# Designing a minibinder for a Sesamum RNase H-like protein

How can one small protein satisfy a surface that mixes oily side chains with charges of both signs? Nonpolar groups need cover from water, while any polar group covered along with them needs a new partner. Here that problem is posed by a reverse transcriptase RNase H-like domain-containing protein from Sesamum, of which the sequence shown may be a single domain.

Target: MQRVHELKQVCNNLPKLAIPQDEDELVVYTDANDYRWAAVLMKKTTTGEEPCRYTGGLFTEQQAQMWHINEKEFFAVWKAFKKWPLFLLAKEFTLKVDNTNVKVFLKNKLESKIEKTCIIRWQAECQYYCYNIVVIKSHENVLADFLTRDGGI

Starting binder, a helical protein of 93 residues: DEDEENEEEVEEIEEDFKTGDFPYKERLRKALQLVERILKQQDDLYEEMEYLSKEERNEEYEELAERYEPKRRFIFRLRDFAIDSFKEYLKSQ

Here is the predicted structure of the unmutated complex.
């Protein structure tokens, strides 16, 4: 209860978001559940990470019904990459997810007779970017998870 | 025609880079703006391909699918250009 209150206060009183500089290290966090997805762009400073941008949305009824949770998690990554090419295309960044299957979708050869055509497309488009994947624990993905729940857009 | 237009713009951007007269951020922004337009072209293409697939119009689907790969190659060229431009800017500092 206090943790939710603190997150709502952050979202309601958000300061002006940081503007990434050319030299900043960038980190992208993503998360999804059955109904919503979210992503946060962070810049890494000597004192920690500062949020720069965020995005998210609801899945359509068809998407919510037809997509497996792992596919929804992958969608969040694809949307984040497409949202921020100005920041993400020109240099290497870190992608942090709490789902190991997202790494499979990003890195493994996918069979078009097994996977949906959208999954094949998303993988192809993510290949434009240069990034490291770090699988984190769910409790380390606080802001992205919050944005899929009470802070949802 | 749209791929021919893309090729002309990519070549113009690559030639401007060789002259070295533009500020780093303006060159990067120009390249990334073109990437954004080509990503939109891919979105539109995918929507039409998805429609053709549901209608089982396979020959038309395959014709559109051939246009996806050139756009992907334009994006890789522009990304590589943007990376190189950024590296040269850092060396000049």
């Amino acid at each position: 209860m206090q943790r939710v209150h603190e997150l709502k206060q952050v979202c309601n009183n958000l300061p002006k978001l940081a503007i990434p500089q050319d030299e900043d290290e960038l980190v992208v966090y993503t998360d999804a559940n059955d109904y919503r997805w979210a992503a946060v762009l962070m810049k890494k400073t000597t004192t920690g990470e500062e949020p720069c941008r965020y995005t998210g949305g609801l899945f359509t009824e068809q998407q919510a019904q037809m997509w497996h949770i792992n596919e929804k998690e992958f969608f969040a990554v694809w949307k984040a990459f497409k949202k921020w090419p100005l920041f993400l295309l020109a240099k290497e960044f870190t992608l942090k997810v709490d789902n190991t299957n997202v790494k499979v979708f990003l890195k493994n050869k996918l069979e078009s007779k097994i996977e949906k055509t959208c999954i094949i497309r998303w993988q192809a488009e993510c290949q434009y970017y240069c990034y490291n994947i770090v699988v984190i624990k769910s409790h380390e993905n606080v802001l992205a998870d919050f944005l899929t729940r009470d802070g949802g857009i | 025609d749209e791929d021919e237009e893309n090729e002309e713009e990519v070549e113009e951007i690559e030639e401007d880079f060789k002259t070295g007269d533009f500020p780093y951020k303006e060159r990067l922004r120009k390249a990334l703006q073109l990437v954004e337009r080509i990503l939109k072209q891919q979105d539109d293409l995918y929507e039409e391909m998805e429609y053709l697939s549901k209608e089982e119009r396979n020959e038309e689907y395959e014709e559109l699918a051939e246009r996806y790969e050139p756009k992907r190659r334009f994006i890789f060229r522009l990304r590589d250009f943007a990376i190189d431009s950024f590296k040269e800017y850092l060396k000049s500092q």

All structures and effects on binding described here are computed, not measured in a laboratory. Each variant is built from the best design so far and compared with it. Edits are always in the binder.

## 1. Position 72

Q: How does the starting design respond to R72->N, in helix 3?

A: Predicted binding is greatly reduced, and the edit is dropped. The binder's R72 lies against target A124 and Y128, and hydrogen-bonds to Q127 and the backbone of A124. Asparagine is polar too, but probably too short to do all this. The variant has no reliable modelled placement on the target.

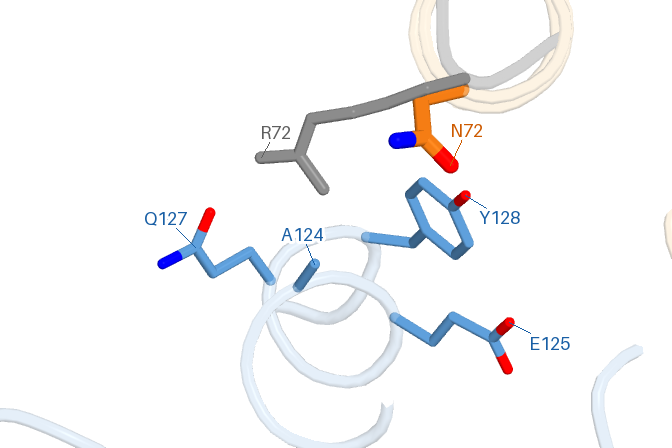
R72->N, laid onto the earlier design's pose near target A124, Q127 and Y128, with the old side chain gray, the new one orange and target residues blue. Each close-up shows one of several predicted models, with close polar atoms joined by dashes; the text goes by what most predictions agree on, which may be fewer bonds.

## 2. Positions 43 and 86

Q: What follows from D43->K/F86->Y, in helices 2 and 3?

A: The variant is predicted to bind much worse and is discarded. The binder's D43 forms salt bridges with target K82 and R121, while F86 rests against target D22 and K91. Lysine would turn those bridges into repulsion, making it the likelier culprit, but the edits are not separated and the bound arrangement is uncertain.

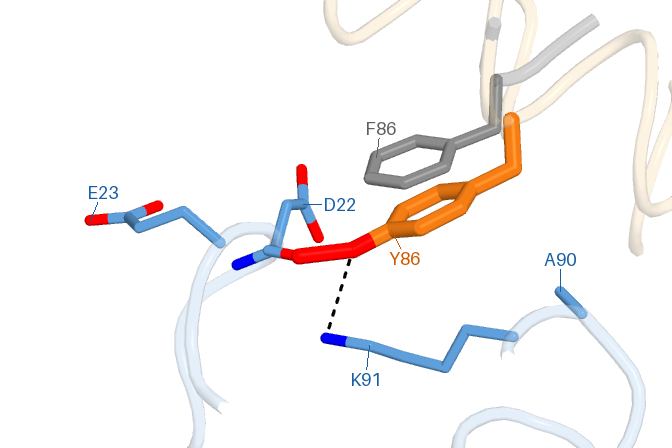
F86->Y near target D22, E23, A90 and K91.

## 3. Position 72

Q: What does R72->E do?

A: It ranks far lower, so arginine stays. Glutamate is longer than asparagine, but cannot donate the hydrogen bond to the backbone of target A124, and would bring negative charge near target E125. These are inferences, since the model cannot settle on a complex.

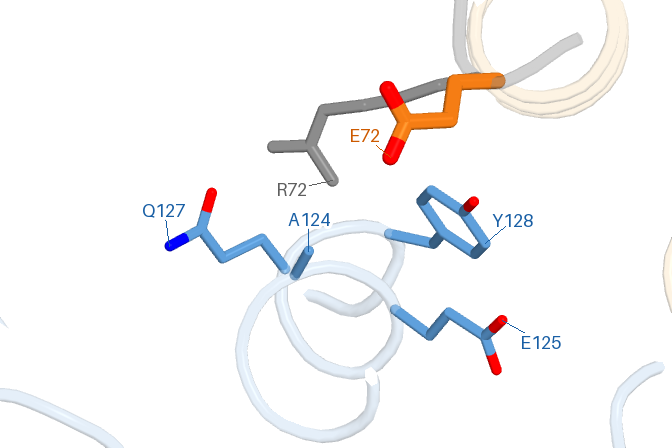
R72->E near target A124, E125, Q127 and Y128.

## 4. Positions 34 and 90

Q: How does L34->Y/L90->I, in helices 2 and 3, fare?

A: Predicted binding is sharply reduced, and both edits are dropped. Neither leucine touches the target consistently, so contacts do not explain why the docking becomes unreliable. A bulkier ring or a side chain branched near the backbone might disturb the binder's own helices.

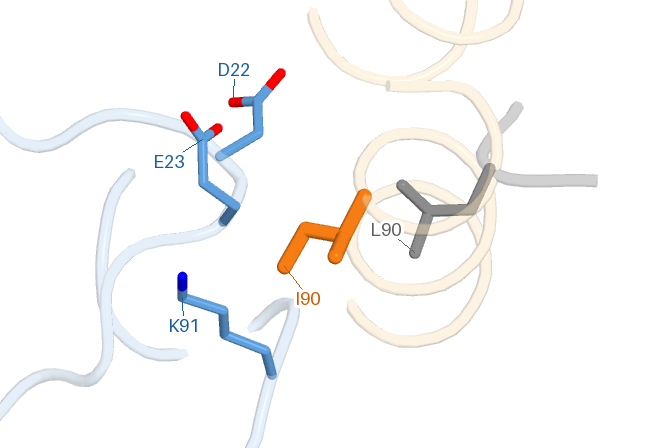
L90->I, laid onto the earlier design's pose near target D22, E23 and K91.

## 5. Positions 76 and 83

Q: What is the effect of F76->W/I83->V, both in helix 3?

A: The variant ranks lower and is set aside. The binder's F76 lies against target Q127 and Y128, and I83 against target A90. Tryptophan could crowd the first site, or valine could fit the second less well. Without a trustworthy complex or separate edits, the cause remains open.

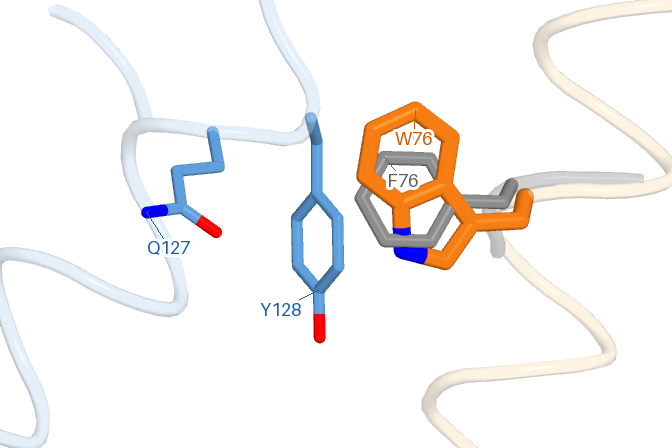
F76->W beside target Q127 and Y128.

## 6. Position 39

Q: What happens with L39->F, in helix 2?

A: Predicted binding is improved, making this the best design so far. Leucine touches target Y128; phenylalanine keeps that contact and also reaches target K82. The broader ring plausibly covers more nonpolar surface. In this model the binder's D43 also no longer sits close to the like charge of target E125.

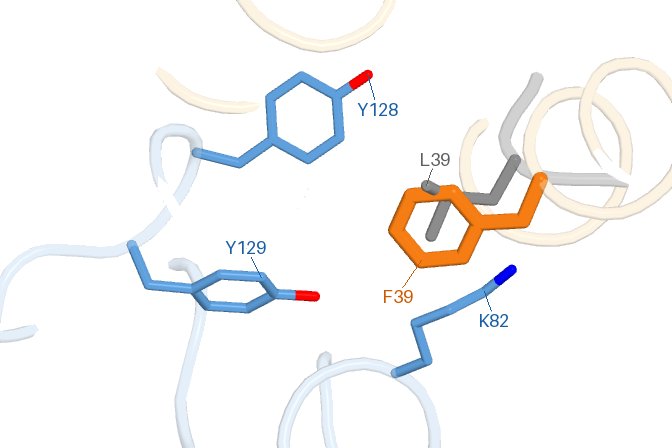
L39->F near target K82, Y128 and Y129.

## 7. Positions 46 and 79

Q: With F39 in place, how does Y46->W/R79->I, in helices 2 and 3, compare?

A: It is predicted to bind far worse, and neither edit is kept. The binder's Y46 contacts target T117, C118 and R121, hydrogen-bonding to the backbone of C118. Its R79 runs along target L89 and Y128 and bonds to the backbone of Y128. Tryptophan lacks tyrosine's hydroxyl, and isoleucine has no side-chain donor at all. Either loss could matter, and no dependable complex shows which.

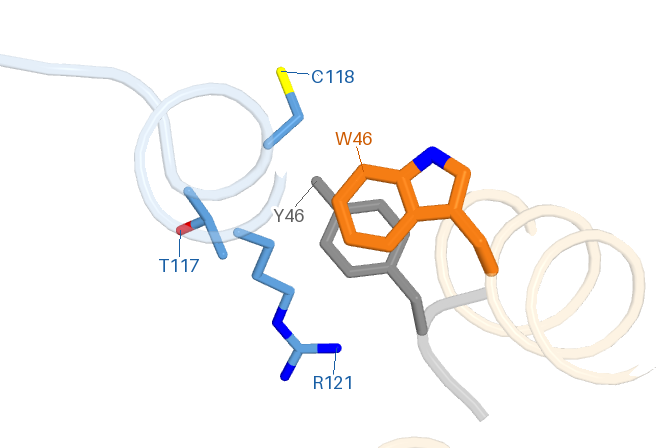
Y46->W near target T117, C118 and R121.

## 8. Positions 39 and 79

Q: Where does F39->D/R79->F rank?

A: It ranks far lower and is discarded. Aspartate would replace the ring against target K82 and Y128 with a small charged group that is costly to bury. Phenylalanine at 79, like isoleucine, cannot bond to the backbone of target Y128. The placement is again uncertain, and neither edit can be blamed alone.

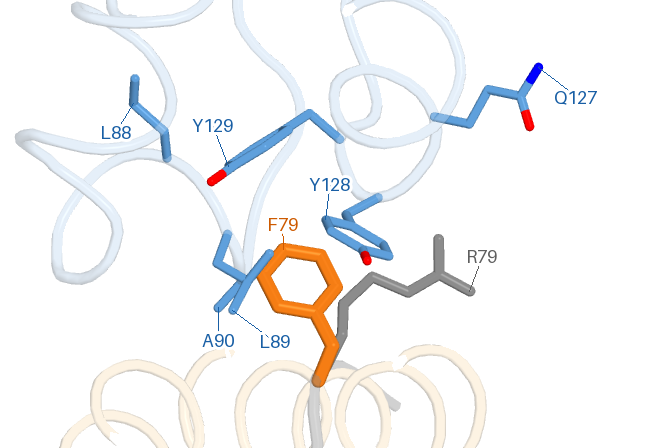
R79->F, laid onto the earlier design's pose near target L89, A90 and Y128.

## 9. Positions 58 and 83

Q: What comes of N58->E/I83->Q, both in helix 3?

A: Predicted binding is greatly improved, and both edits are carried forward. Binder position 58 has no lasting target contact before or after, and glutamine at 83 touches target A90 just as isoleucine does. The contacts therefore do not explain the gain. Both new residues generally suit helices better than those they replace, so a steadier helix is one possibility.

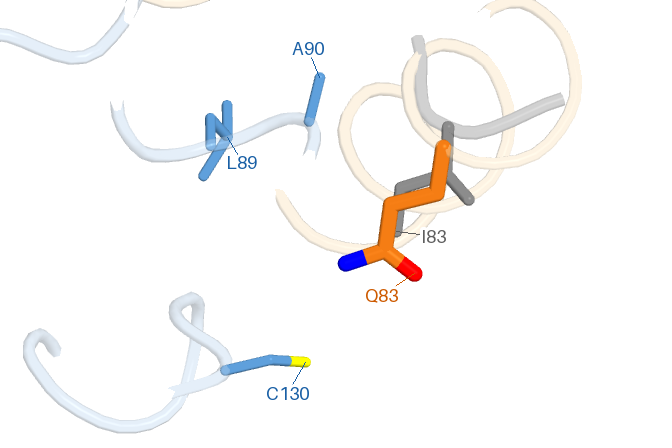
I83->Q near target L89, A90 and C130.

## 10. Position 46

Q: What does Y46->W do by itself?

A: Predicted binding is essentially unchanged, and tyrosine stays. Tryptophan still lies against target T117 and R121, but loses the contact and backbone hydrogen bond with C118. Its larger face may compensate. This tolerance points toward R79->I as the trouble in variant 7, although the surrounding design has since changed.

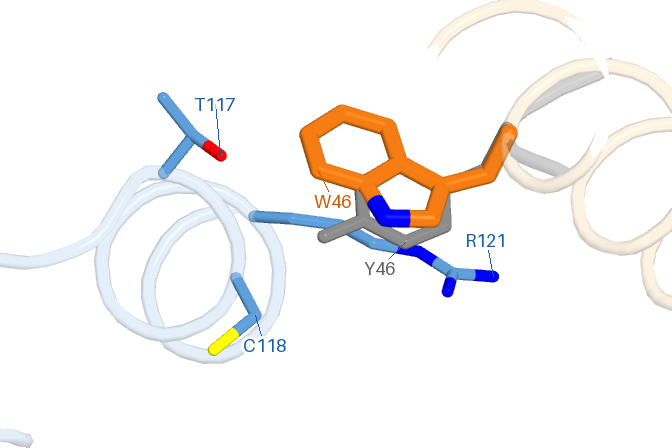
Y46->W beside target T117, C118 and R121.

## 11. Position 1

Q: How does D1->S, at the binder's N-terminus, compare?

A: It ranks about the same and is not kept. Neither residue engages the target consistently, which fits the outcome. Elsewhere, the modelled hydrogen bond from binder R72 to target Q127 disappears, suggesting that this bond alone is not decisive.

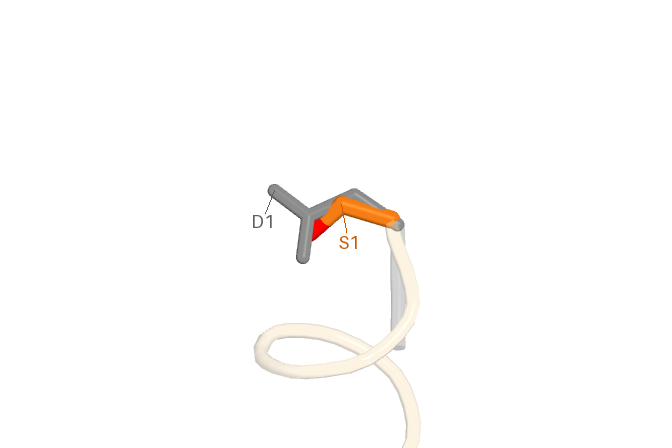
D1->S, with no target residue close enough to be drawn.

## 12. Positions 46 and 86

Q: What is the result of Y46->W/F86->Y?

A: The variant is predicted to bind better and becomes the best design so far. Binder W46 gives up target C118, keeps T117 and R121, reaches I120 and hydrogen-bonds to E125. Binder Y86 retains the contacts with target D22 and K91 and adds a hydrogen bond to the backbone of D22, something phenylalanine's side chain cannot offer.

Other binder residues adjust: Y24 meets target D22, S53 bonds to T117, Y68 switches its bond from E125 to Y128, and E36 and F39 lose contact with P85. Since Y46->W alone makes little difference, the gain seems to need Y86, by itself or together with W46. That also strengthens the suspicion against D43->K in variant 2.

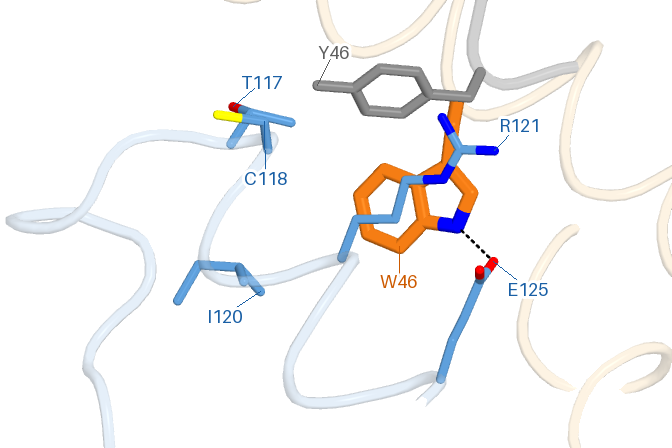
Y46->W among target T117, C118, I120, R121 and E125.

## 13. Positions 26 and 36

Q: How does E26->Q/E36->V, both in helix 2, fare?

A: Predicted binding stays about level, so the edits are left behind. Binder position 26 has no regular target contact, and 36 only grazes target P85 with either side chain. Binder F39 regains P85, Y68 returns from Y128 to E125, and W46 and S53 lose their hydrogen bonds. These bonds can apparently be rearranged at little net cost.

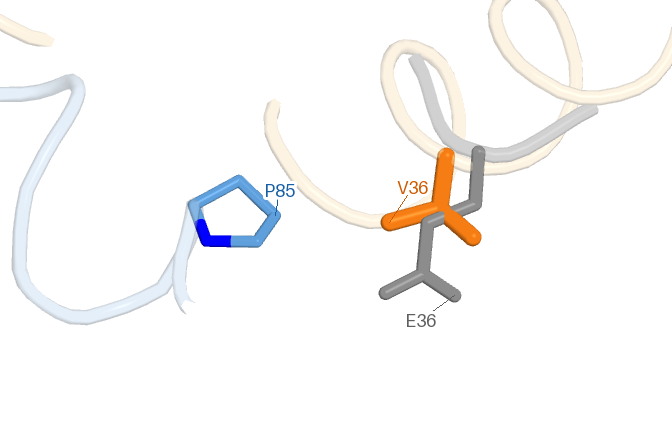
E36->V beside target P85.

## 14. Positions 6 and 76

Q: What follows from N6->D/F76->N, in helices 1 and 3?

A: Predicted binding is greatly reduced, and the variant is rejected. Binder position 6 remains out of steady contact. At 76, a ring against target Q127 and Y128 becomes an amide that just brushes Y128. Binder R72 also loses its hydrogen bonds and Y24 leaves target D22, despite new contacts from binder R79 to Y128 and Y89 to D22. Losing the ring is the likelier cause, perhaps because it also helps position R72.

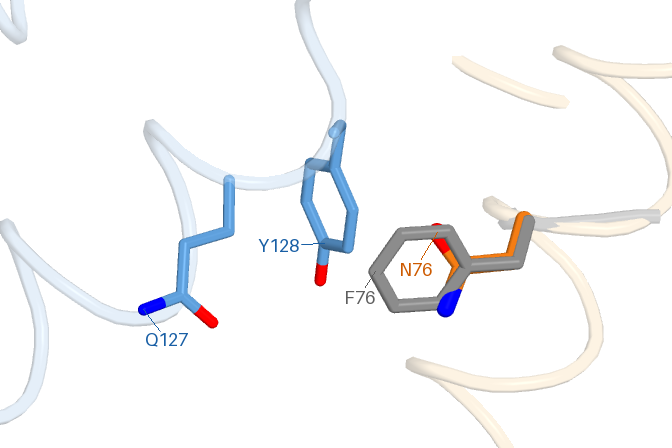
F76->N near target Q127 and Y128.

## 15. Positions 72 and 86

Q: How does R72->W/Y86->Q compare?

A: It ranks far lower and is not kept. Binder W72 touches only target A124, forfeiting arginine's hydrogen bonds and its contact with Y128. Binder Q86 keeps target K91 but loses D22. Shifts elsewhere, including a new bond from binder Q83 to the backbone of target L89, do not make up the difference. Both edits may contribute, and the result fits the earlier losses at 72.

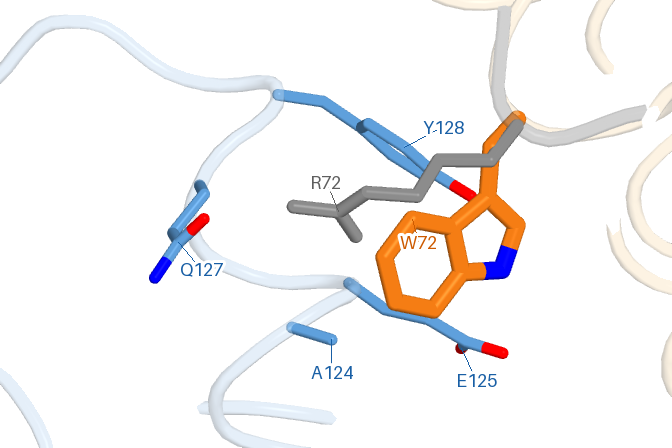
R72->W near target A124, E125, Q127 and Y128.

## What this target wants from a binder

The best design overall is variant 12, carrying L39->F/Y46->W/N58->E/I83->Q/F86->Y. It is predicted to bind far better than the start, with a confidently modelled interface.

Final binder: DEDEENEEEVEEIEEDFKTGDFPYKERLRKALQLVERIFKQQDDLWEEMEYLSKEEREEEYEELAERYEPKRRFIFRLRDFAQDSYKEYLKSQ

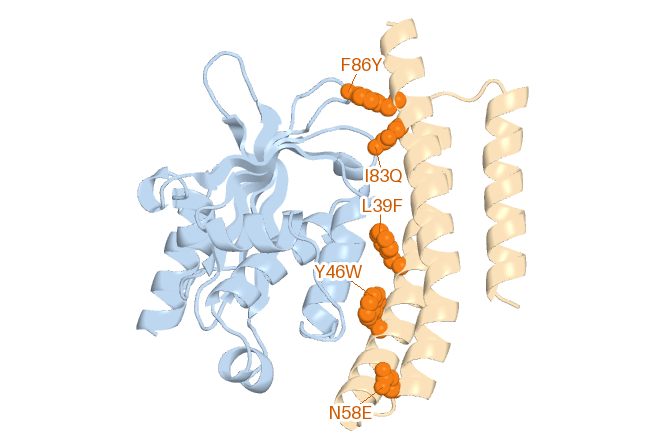
The whole final complex, with the target pale blue, the binder pale orange and side chains that differ from the start as orange spheres.

The predictions favor surrounding target Y128 with binder F39, I75 and F76, supported by hydrogen bonds from Q42 and Y68. Phenylalanine suits 39 better than leucine, and also appears a good size for 76. Long, hydrogen-bond-donating arginines at 72 and 79 reach the target backbone; every variant replacing either ranks far lower, though only 72 is tested alone.

Around this center, the models favor an acid at binder 43 facing target K82 and R121, a large aromatic at 46, and tyrosine at 86 beside target D22, the last gaining in company with W46. Binder L28, L32 and V35, never edited, cover the nonpolar patch of target P85, L86 and L89. E58 and Q83 are favored as a pair, for reasons the contacts leave unclear.

The predictions argue against reversing the charge at 43, putting small polar residues at 39 or 76, or assuming that positions without target contacts, such as 34 and 90, are free to change, although each of these warnings comes from paired edits.